# Reshaping an antibody against an acyl carrier protein

A glutamine near the N-terminus stood out at this site, with the antibody's light chain gathered around both its side chain and its backbone. It belongs to our target, an acyl carrier protein from Actinomycetes.

Target sequence: MAQTEQEILAGLAEIINEETGLEPAEVQPEKSFTEDLDIDSLSMMTIVVNAEEKFDVRIPDDDVKNLSTVGDAVSYIKGAQG

Starting antibody Fv: VH: EVKLEESGGGLVQPGGSMKLSCAASGFNFGLHYMDWVRQSPEKGLEWVAEITNKIKNHAIHYAESVKGRFTVSRDDSKSSVYLQMNSLRAEDTGIYYCSGNTWAYWGQGTLVTVSA VL: QVVLTQSPGIMSASPGEKVTITCSASSSVSSNYWFQQKPGTSPKLWIYSGEILASGVPARFRGSGSGTSYSLTISRMEAEDAATYYCQQDDEESFTFGGGTKLEIK

Folding the sequences together gives this model.
């Protein structure tokens, strides 16, 4: 089921909040997972697994390394949805 | 630092053609959908076209007002998106912006004037 | 096609005054953005998801609403808030902007 960018961003912000405690409002498209949000690689793995389940998409490990910002992830997920 | 820079605007006669370019840097361009938005005093902001990413096979969507006349394309190796405008009309006059990353990034715009 | 109607088209407010700008959609929408634009500059994303302030936006701004009715509120008007504000809706394969609200300082 295709979702809007805002719906994907909101769901991703929720996942990040549950994993890290960061407020959803801090999760904005231009923010870097590592540099701005201080998300380590283990938390990133959990976030990706939960995003795959929530959005019904696959995000291969080789592609995860290219997701530097929240916006990268949102765009990837939107592109991967039917 | 993220930058989007439009170019290629100018004066053109009705029925003419023009190609706009948008050069991007500072973000992972190939993953992002890119949009063209135009602005005129009469209509304000008006979405024109969107080109998706490689994962969505670069699918393209157009506003009804430009379908059949405008063609959007991208070259991920050059981090660039283009808008080919044909059969231009006076109502196509405006400032053309490229935008990306869920509307977070905008260029400065390039002026297109369609006048006899 | 969703039609977005902004109200008012133009308004003035004194410093410190509460300002509310509305955006009505012709049908229910799932996404709502607000943009601020000052003369001679490109639009800036101001509020997304109807209520989340973009980076750098002052806390006096608030977005609210859902369905067919959205609003942008400034709790206390400041001179720098004078600008044109546009609402925008994301309709999966297309996008619609409202006509804009020009907010002037008194």
């Amino acid at each position: 089921m295709a979702q809007t960018e805002q719906e994907i961003l909101a769901g991703l912000a929720e996942i990040i909040n549950e994993e890290t405690g960061l407020e959803p409002a801090e999760v904005q498209p231009e923010k870097s997972f590592t540099e701005d949000l201080d998300i380590d690689s283990l938390s990133m793995m959990t976030i990706v697994v939960n995003a795959e389940e929530k959005f019904d998409v696959r995000i291969p490990d080789d592609d995860v390394k290219n997701l530097s910002t929240v916006g990268d992830a949102v765009s990837y997920i939107k592109g991967a949805q039917g | 630092e993220v930058k989007l820079e439009e170019s290629g605007g100018g004066l053109v006669q009705p029925g003419g053609s023009m190609k706009l370019s948008c050069a991007a840097s500072g973000f992972n361009f190939g993953l992002h959908y890119m949009d063209w938005v135009r602005q005129s005093p009469e209509k304000g902001l008006e979405w024109v076209a969107e080109i998706t990413n490689k994962i969505k096979n670069h699918a393209i969507h157009y506003a009804e007002s430009v379908k059949g006349r405008f063609t959007v394309s991208r070259d991920d190796s050059k981090s660039s998106v283009y808008l080919q405008m044909n059969s231009l009309r006076a109502e196509d006059t405006g400032i053309y912006y490229c935008s990306g990353n869920t509307w977070a990034y905008w260029g400065q715009g390039t002026l297109v004037t369609v006048s006899a | 096609q969703v039609v977005l109607t902004q109200s008012p088209g133009i308004m003035s407010a004194s410093p410190g005054e509460k300002v509310t700008i509305t955006c009505s959609a012709s049908s229910s929408v799932s996404s709502n953005y607000w943009f601020q634009q000052k003369p001679g500059t490109s639009p800036k994303l101001w509020i997304y998801s109807g209520e989340i302030l973009a980076s750098g936006v002052p806390a006096r701004f608030r977005g609210s609403g859902s369905g067919t009715s959205y609003s942008l509120t400034i709790s206390r008007m400041e001179a720098e808030d004078a600008a044109t504000y546009y609402c925008q809706q994301d309709d999966e394969e297309s996008f619609t902007f409202g006509g804009g609200t020009k907010l002037e300082i008194k």

All structures here were modelled, and every binding effect was predicted from those models rather than measured. H: and L: mark the antibody's heavy and light chains, each numbered sequentially. Target residues have no prefix.

At the start, the light chain surrounded that glutamine, Q6, and reached Q28. CDR-H3 lay against E5 and P29, while CDR-H1 and CDR-H2 followed the helix from G71 to A80. Each variant was compared with the reference, the best design up to that point.

## H:Y105F and L:Y33N

Provided H:Y105F and L:Y33N were both present, the binder's predicted hold on the target stayed about the same. H:F105 rested against E30, which the tyrosine had only grazed, and L:N33 still leaned on Q6. However, L:S31 and L:N32 lost hydrogen bonds while L:S49 gained one. Gains and losses may have cancelled, and the starting design remained the reference.

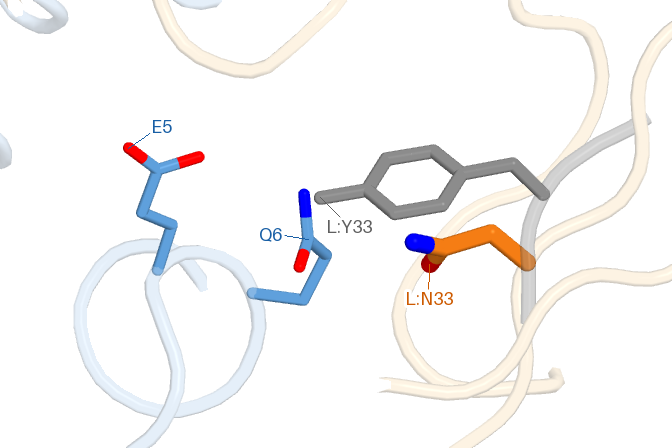
L:Y33N near E5 and Q6, with the old side chain in gray, the new one in orange and target residues in blue. Dashes in these pictures mark polar contacts in a single prediction; the text counts only contacts that most of the models share.

## H:A104F and L:D90E

H:A104F with L:D90E seemed to enhance predicted affinity. The alanine had no stable contact, whereas H:F104 lay across Q28, P29 and E30. L:E90 stayed against T4 and, being one carbon longer than aspartate, reached K78 for a salt bridge. Either change could explain the gain, and both entered the reference.

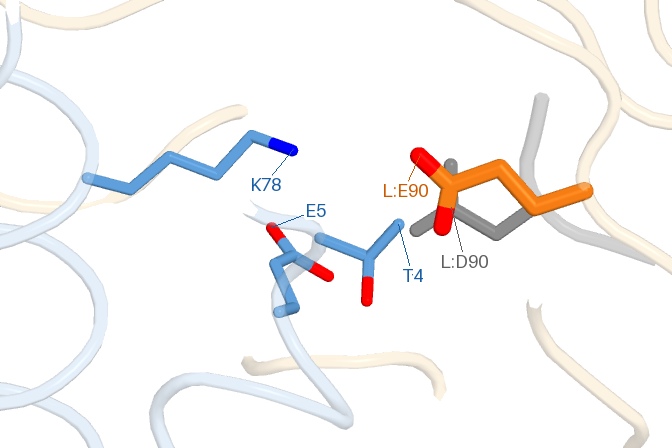
L:D90E with T4, E5 and K78.

## H:L31I and L:S55L

For the binder carrying H:L31I and L:S55L, modelled association was weaker than for the reference. H:L31 had covered N66 and D72, but isoleucine, which branches closer to the backbone, met only D72. L:L55 kept its backbone hydrogen bond to Q28. The poorer fit at H:31 was a plausible cause, though H:T102 gained a bond to E5. Neither change was kept.

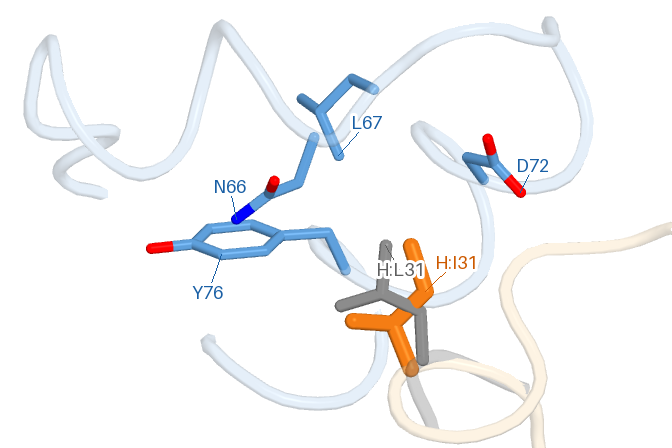
H:L31I with N66, L67, D72 and Y76.

## H:L31G and L:Y33A

The predicted effect of H:L31G and L:Y33A on binding was a large reduction. Glycine gave up the packing on N66 and D72, and alanine scarcely reached Q6. Neighboring CDR-L1 hydrogen bonds to T4 and Q6 also disappeared. Stripping side chains from two separate patches probably cost too much contact, and the pair was dropped.

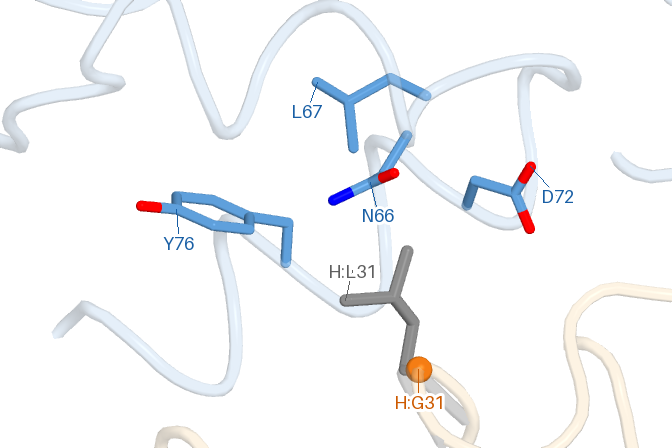
H:L31G with N66, L67, D72 and Y76.

## H:H32T and H:Y33T

Checked in silico, H:H32T with H:Y33T looked like a major downgrade. The histidine had sat on G71 and hydrogen-bonded to D72 and S75. The tyrosine had covered K78 and G79 and bonded to their backbone. Glycine leaves a helix surface open to flat rings, which threonines would struggle to replace. This variant could not be placed reliably on the target, so its contacts were unknown, and the reference stood.

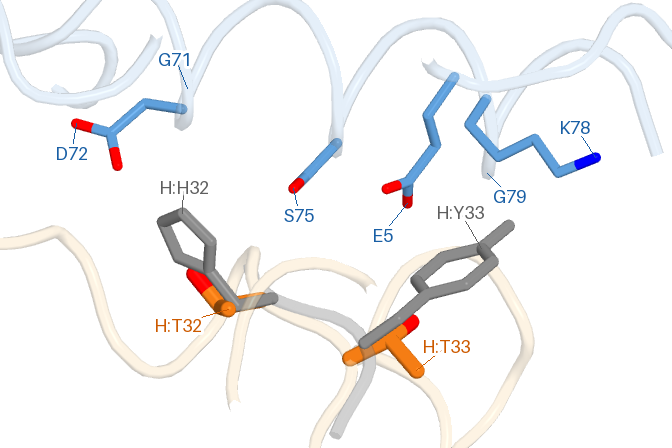
H:H32T and H:Y33T with E5, G71, D72, S75, K78 and G79.

## H:Y33L and L:Y48V

With H:Y33L and L:Y48V present, the computed hold loosened sharply. H:L33 touched S75 and K78 but lost G79 and the tyrosine's hydrogen bonds. In the framework, L:V48 only brushed L9, where the tyrosine had covered L9 and Q28. Both rings had supplied broad contact, so either loss might have been responsible. The variant was discarded.

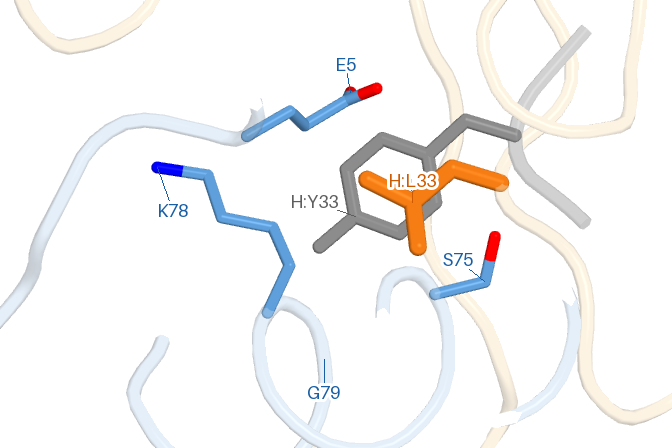
H:Y33L with E5, S75, K78 and G79.

## L:V29I and L:E92L

L:V29I with L:E92L appeared to raise affinity in the model. Position L:29 made no lasting contact before or after. L:E92 had made none either, but leucine settled against A2, Q3 and T4, and the change removed a negative charge near an acidic target. That made L:L92 the likelier contributor, although the isoleucine could have helped shape its loop. Both were carried forward.

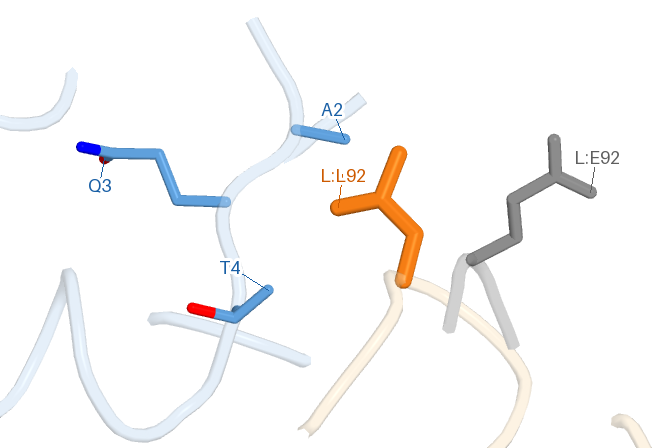
L:E92L with A2, Q3 and T4.

## H:T102L and H:F104I

For the binder carrying H:T102L and H:F104I, predicted association was favored over the reference. H:T102 had touched and hydrogen-bonded to E5. Leucine gave up the bond but reached E5, L9, P29 and V74, a largely nonpolar patch suited to its side chain. H:I104 kept P29 and E30 while releasing Q28. The extra hydrophobic burial probably outweighed the losses, which included the L:E90 salt bridge to K78. This became the reference.

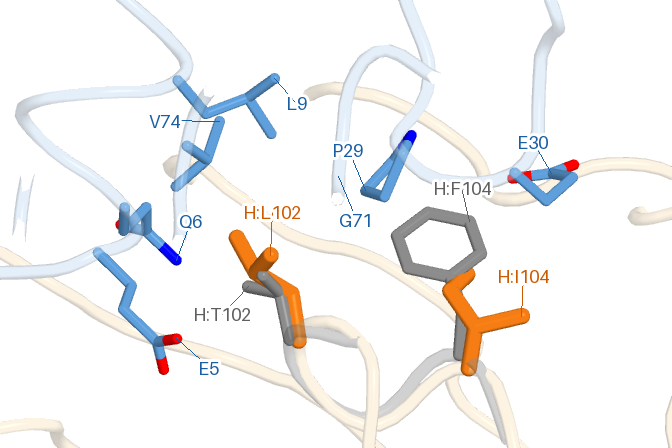
H:T102L and H:F104I with E5, Q6, L9, P29, E30, G71 and V74.

## L:S30R and L:Y48G

The computed effect of L:S30R and L:Y48G was neutral. Arginine replaced serine's hydrogen bond to E7 with a salt bridge, and also reached T4 and the A2 backbone. Glycine abandoned L9. Either the arginine compensated or L:Y48 mattered little here, and the latter would point to H:Y33L as the main problem in the earlier L:Y48V pair. The reference was unchanged.

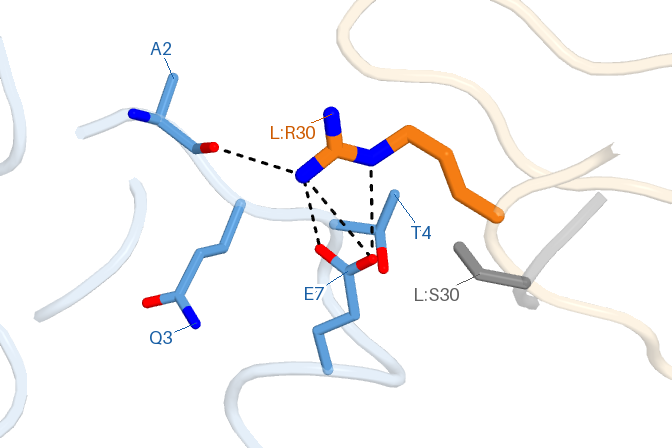
L:S30R with A2, Q3, T4 and E7.

## H:Y33F and H:I55E

In silico, H:Y33F with H:I55E looked like a wash. Phenylalanine lost the hydrogen bond to G79 but still covered K78 and G79. Beside the threonine and leucine results, this suggested that the ring mattered more than its hydroxyl. H:E55 kept Y76 and G79, lost A80 and approached the like-charged D63, with no evident net cost. Neither change was adopted.

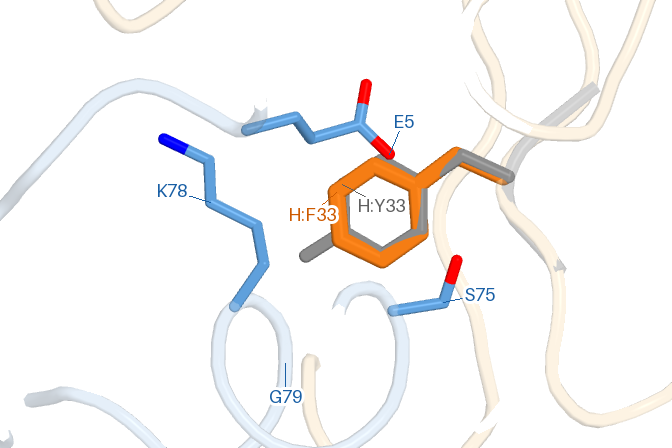
H:Y33F with E5, S75, K78 and G79.

## H:I104K and L:Y48E

Once H:I104K and L:Y48E were in place, the predicted hold loosened. Lysine kept the P29 and E30 contacts and added a salt bridge to E30 and a hydrogen bond to Q28. L:E48 lost the packing on L9, and CDR-L1 gave up contacts with T4 and Q6. Since glycine had been tolerated at L:48, a charge beside nonpolar L9 and P29 was a plausible culprit, though the lysine could not be cleared. Both were left behind.

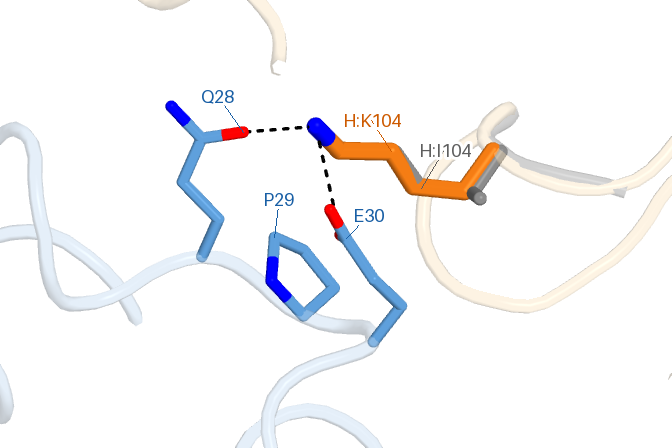
H:I104K with Q28, P29 and E30.

## H:K56N and L:S30N

H:K56N with L:S30N seemed to leave predicted affinity intact. H:N56 stayed against G79 without lysine's hydrogen bond to the Q81 backbone, and L:N30 lost serine's bond to E7. Such peripheral bonds may be worth little because water can replace them. The reference stayed.

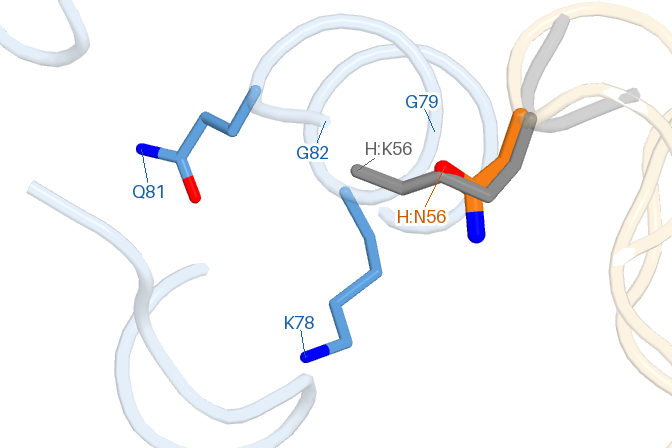
H:K56N with K78, G79, Q81 and G82.

## H:K56R and H:I104A

For the binder carrying H:K56R and H:I104A, modelled association was on par with the reference. Arginine reproduced lysine's contacts with G79 and Q81. Alanine lost P29 and hardly met E30, but H:Y105 picked up E30. With H:L102 already on P29, bulk at H:104 may have been dispensable. The pair was not retained.

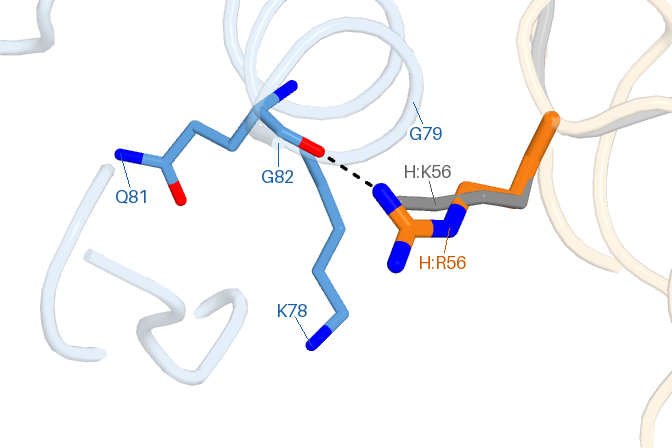
H:K56R with K78, G79, Q81 and G82.

## L:N32L and L:I52V

L:N32L and L:I52V had a neutral predicted effect on binding. Position L:32 bonded to Q6 through its backbone, which leucine could do as well as asparagine. The shorter L:V52 still reached A25. Both roles survived, consistent with the tie, and the reference was kept.

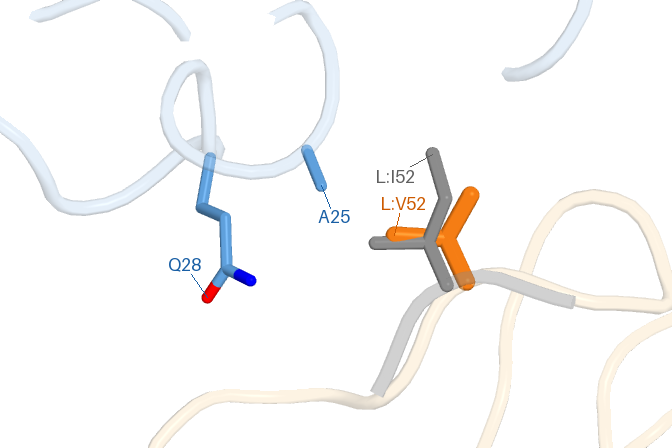
L:I52V with A25 and Q28.

## H:N53G and L:S31P

Checked computationally, H:N53G with L:S31P looked like a steep downgrade. Glycine lost asparagine's hydrogen bond to the S75 backbone, and proline lost serine's bond to T4 and its packing on T4 and Q6. H:Y33 and H:K56 also came away from G79. Glycine loosens a loop and proline constrains one, so either might have disturbed the pose. Neither was kept.

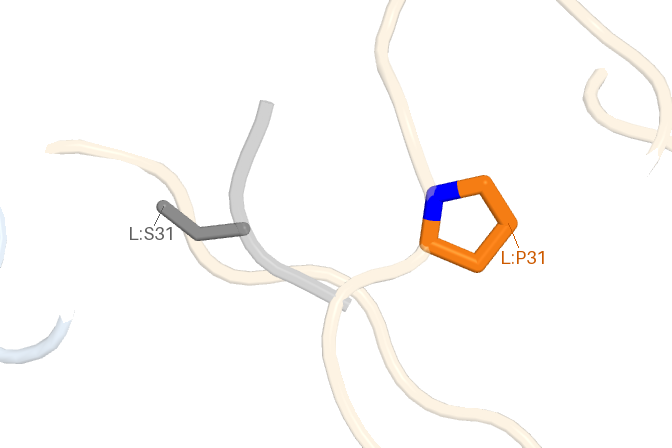
L:S31P, with the old binder laid onto the new pose and no target residue close enough to draw.

## The final design

The best design came from the H:T102L and H:F104I variant. Relative to the start it carried H:T102L, H:A104I, L:V29I, L:D90E and L:E92L. It was predicted to bind far better, with a confidently modelled interface.

Final sequence: VH: EVKLEESGGGLVQPGGSMKLSCAASGFNFGLHYMDWVRQSPEKGLEWVAEITNKIKNHAIHYAESVKGRFTVSRDDSKSSVYLQMNSLRAEDTGIYYCSGNLWIYWGQGTLVTVSA VL: QVVLTQSPGIMSASPGEKVTITCSASSSISSNYWFQQKPGTSPKLWIYSGEILASGVPARFRGSGSGTSYSLTISRMEAEDAATYYCQQEDLESFTFGGGTKLEIK

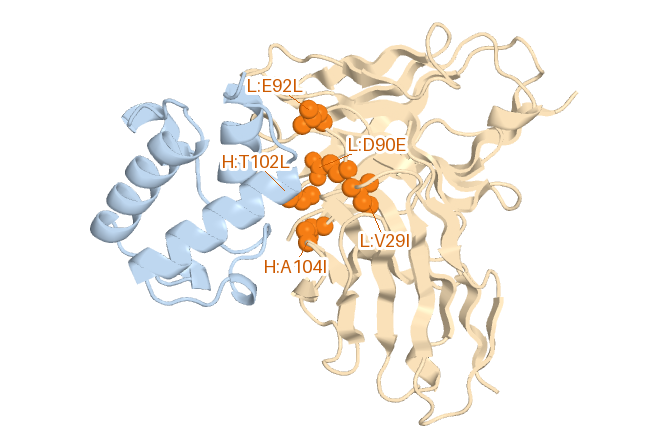
The final complex, with the target in pale blue, the binder in pale orange and side chains that differ from the start as orange spheres.

## What this target wants

Because changes came in pairs, the lessons for single positions are inferences. The predictions favored leucine at H:102 to fill the patch around L9, P29 and V74, and leucine at L:92 against A2, Q3 and T4. Glutamate at L:90 came with a gain, although its K78 salt bridge did not last.

Along the helix from G71 to A80, the models favored keeping leucine at H:31, histidine at H:32, an aromatic ring at H:33 and asparagine at H:53. Near T4 and Q6, they favored keeping serine at L:31 and a side chain larger than alanine at L:33. Positions H:55, H:56, L:30, L:32 and L:52 looked more forgiving, as did H:104 once H:L102 was present.

The predictions argued against shrinking the CDR-H1 side chains, placing glycine or proline at the loop contacts H:53 and L:31, and putting an acid beside L9. Added salt bridges did not reliably help. Overall, the models favored close nonpolar packing that left the existing helix contacts in place.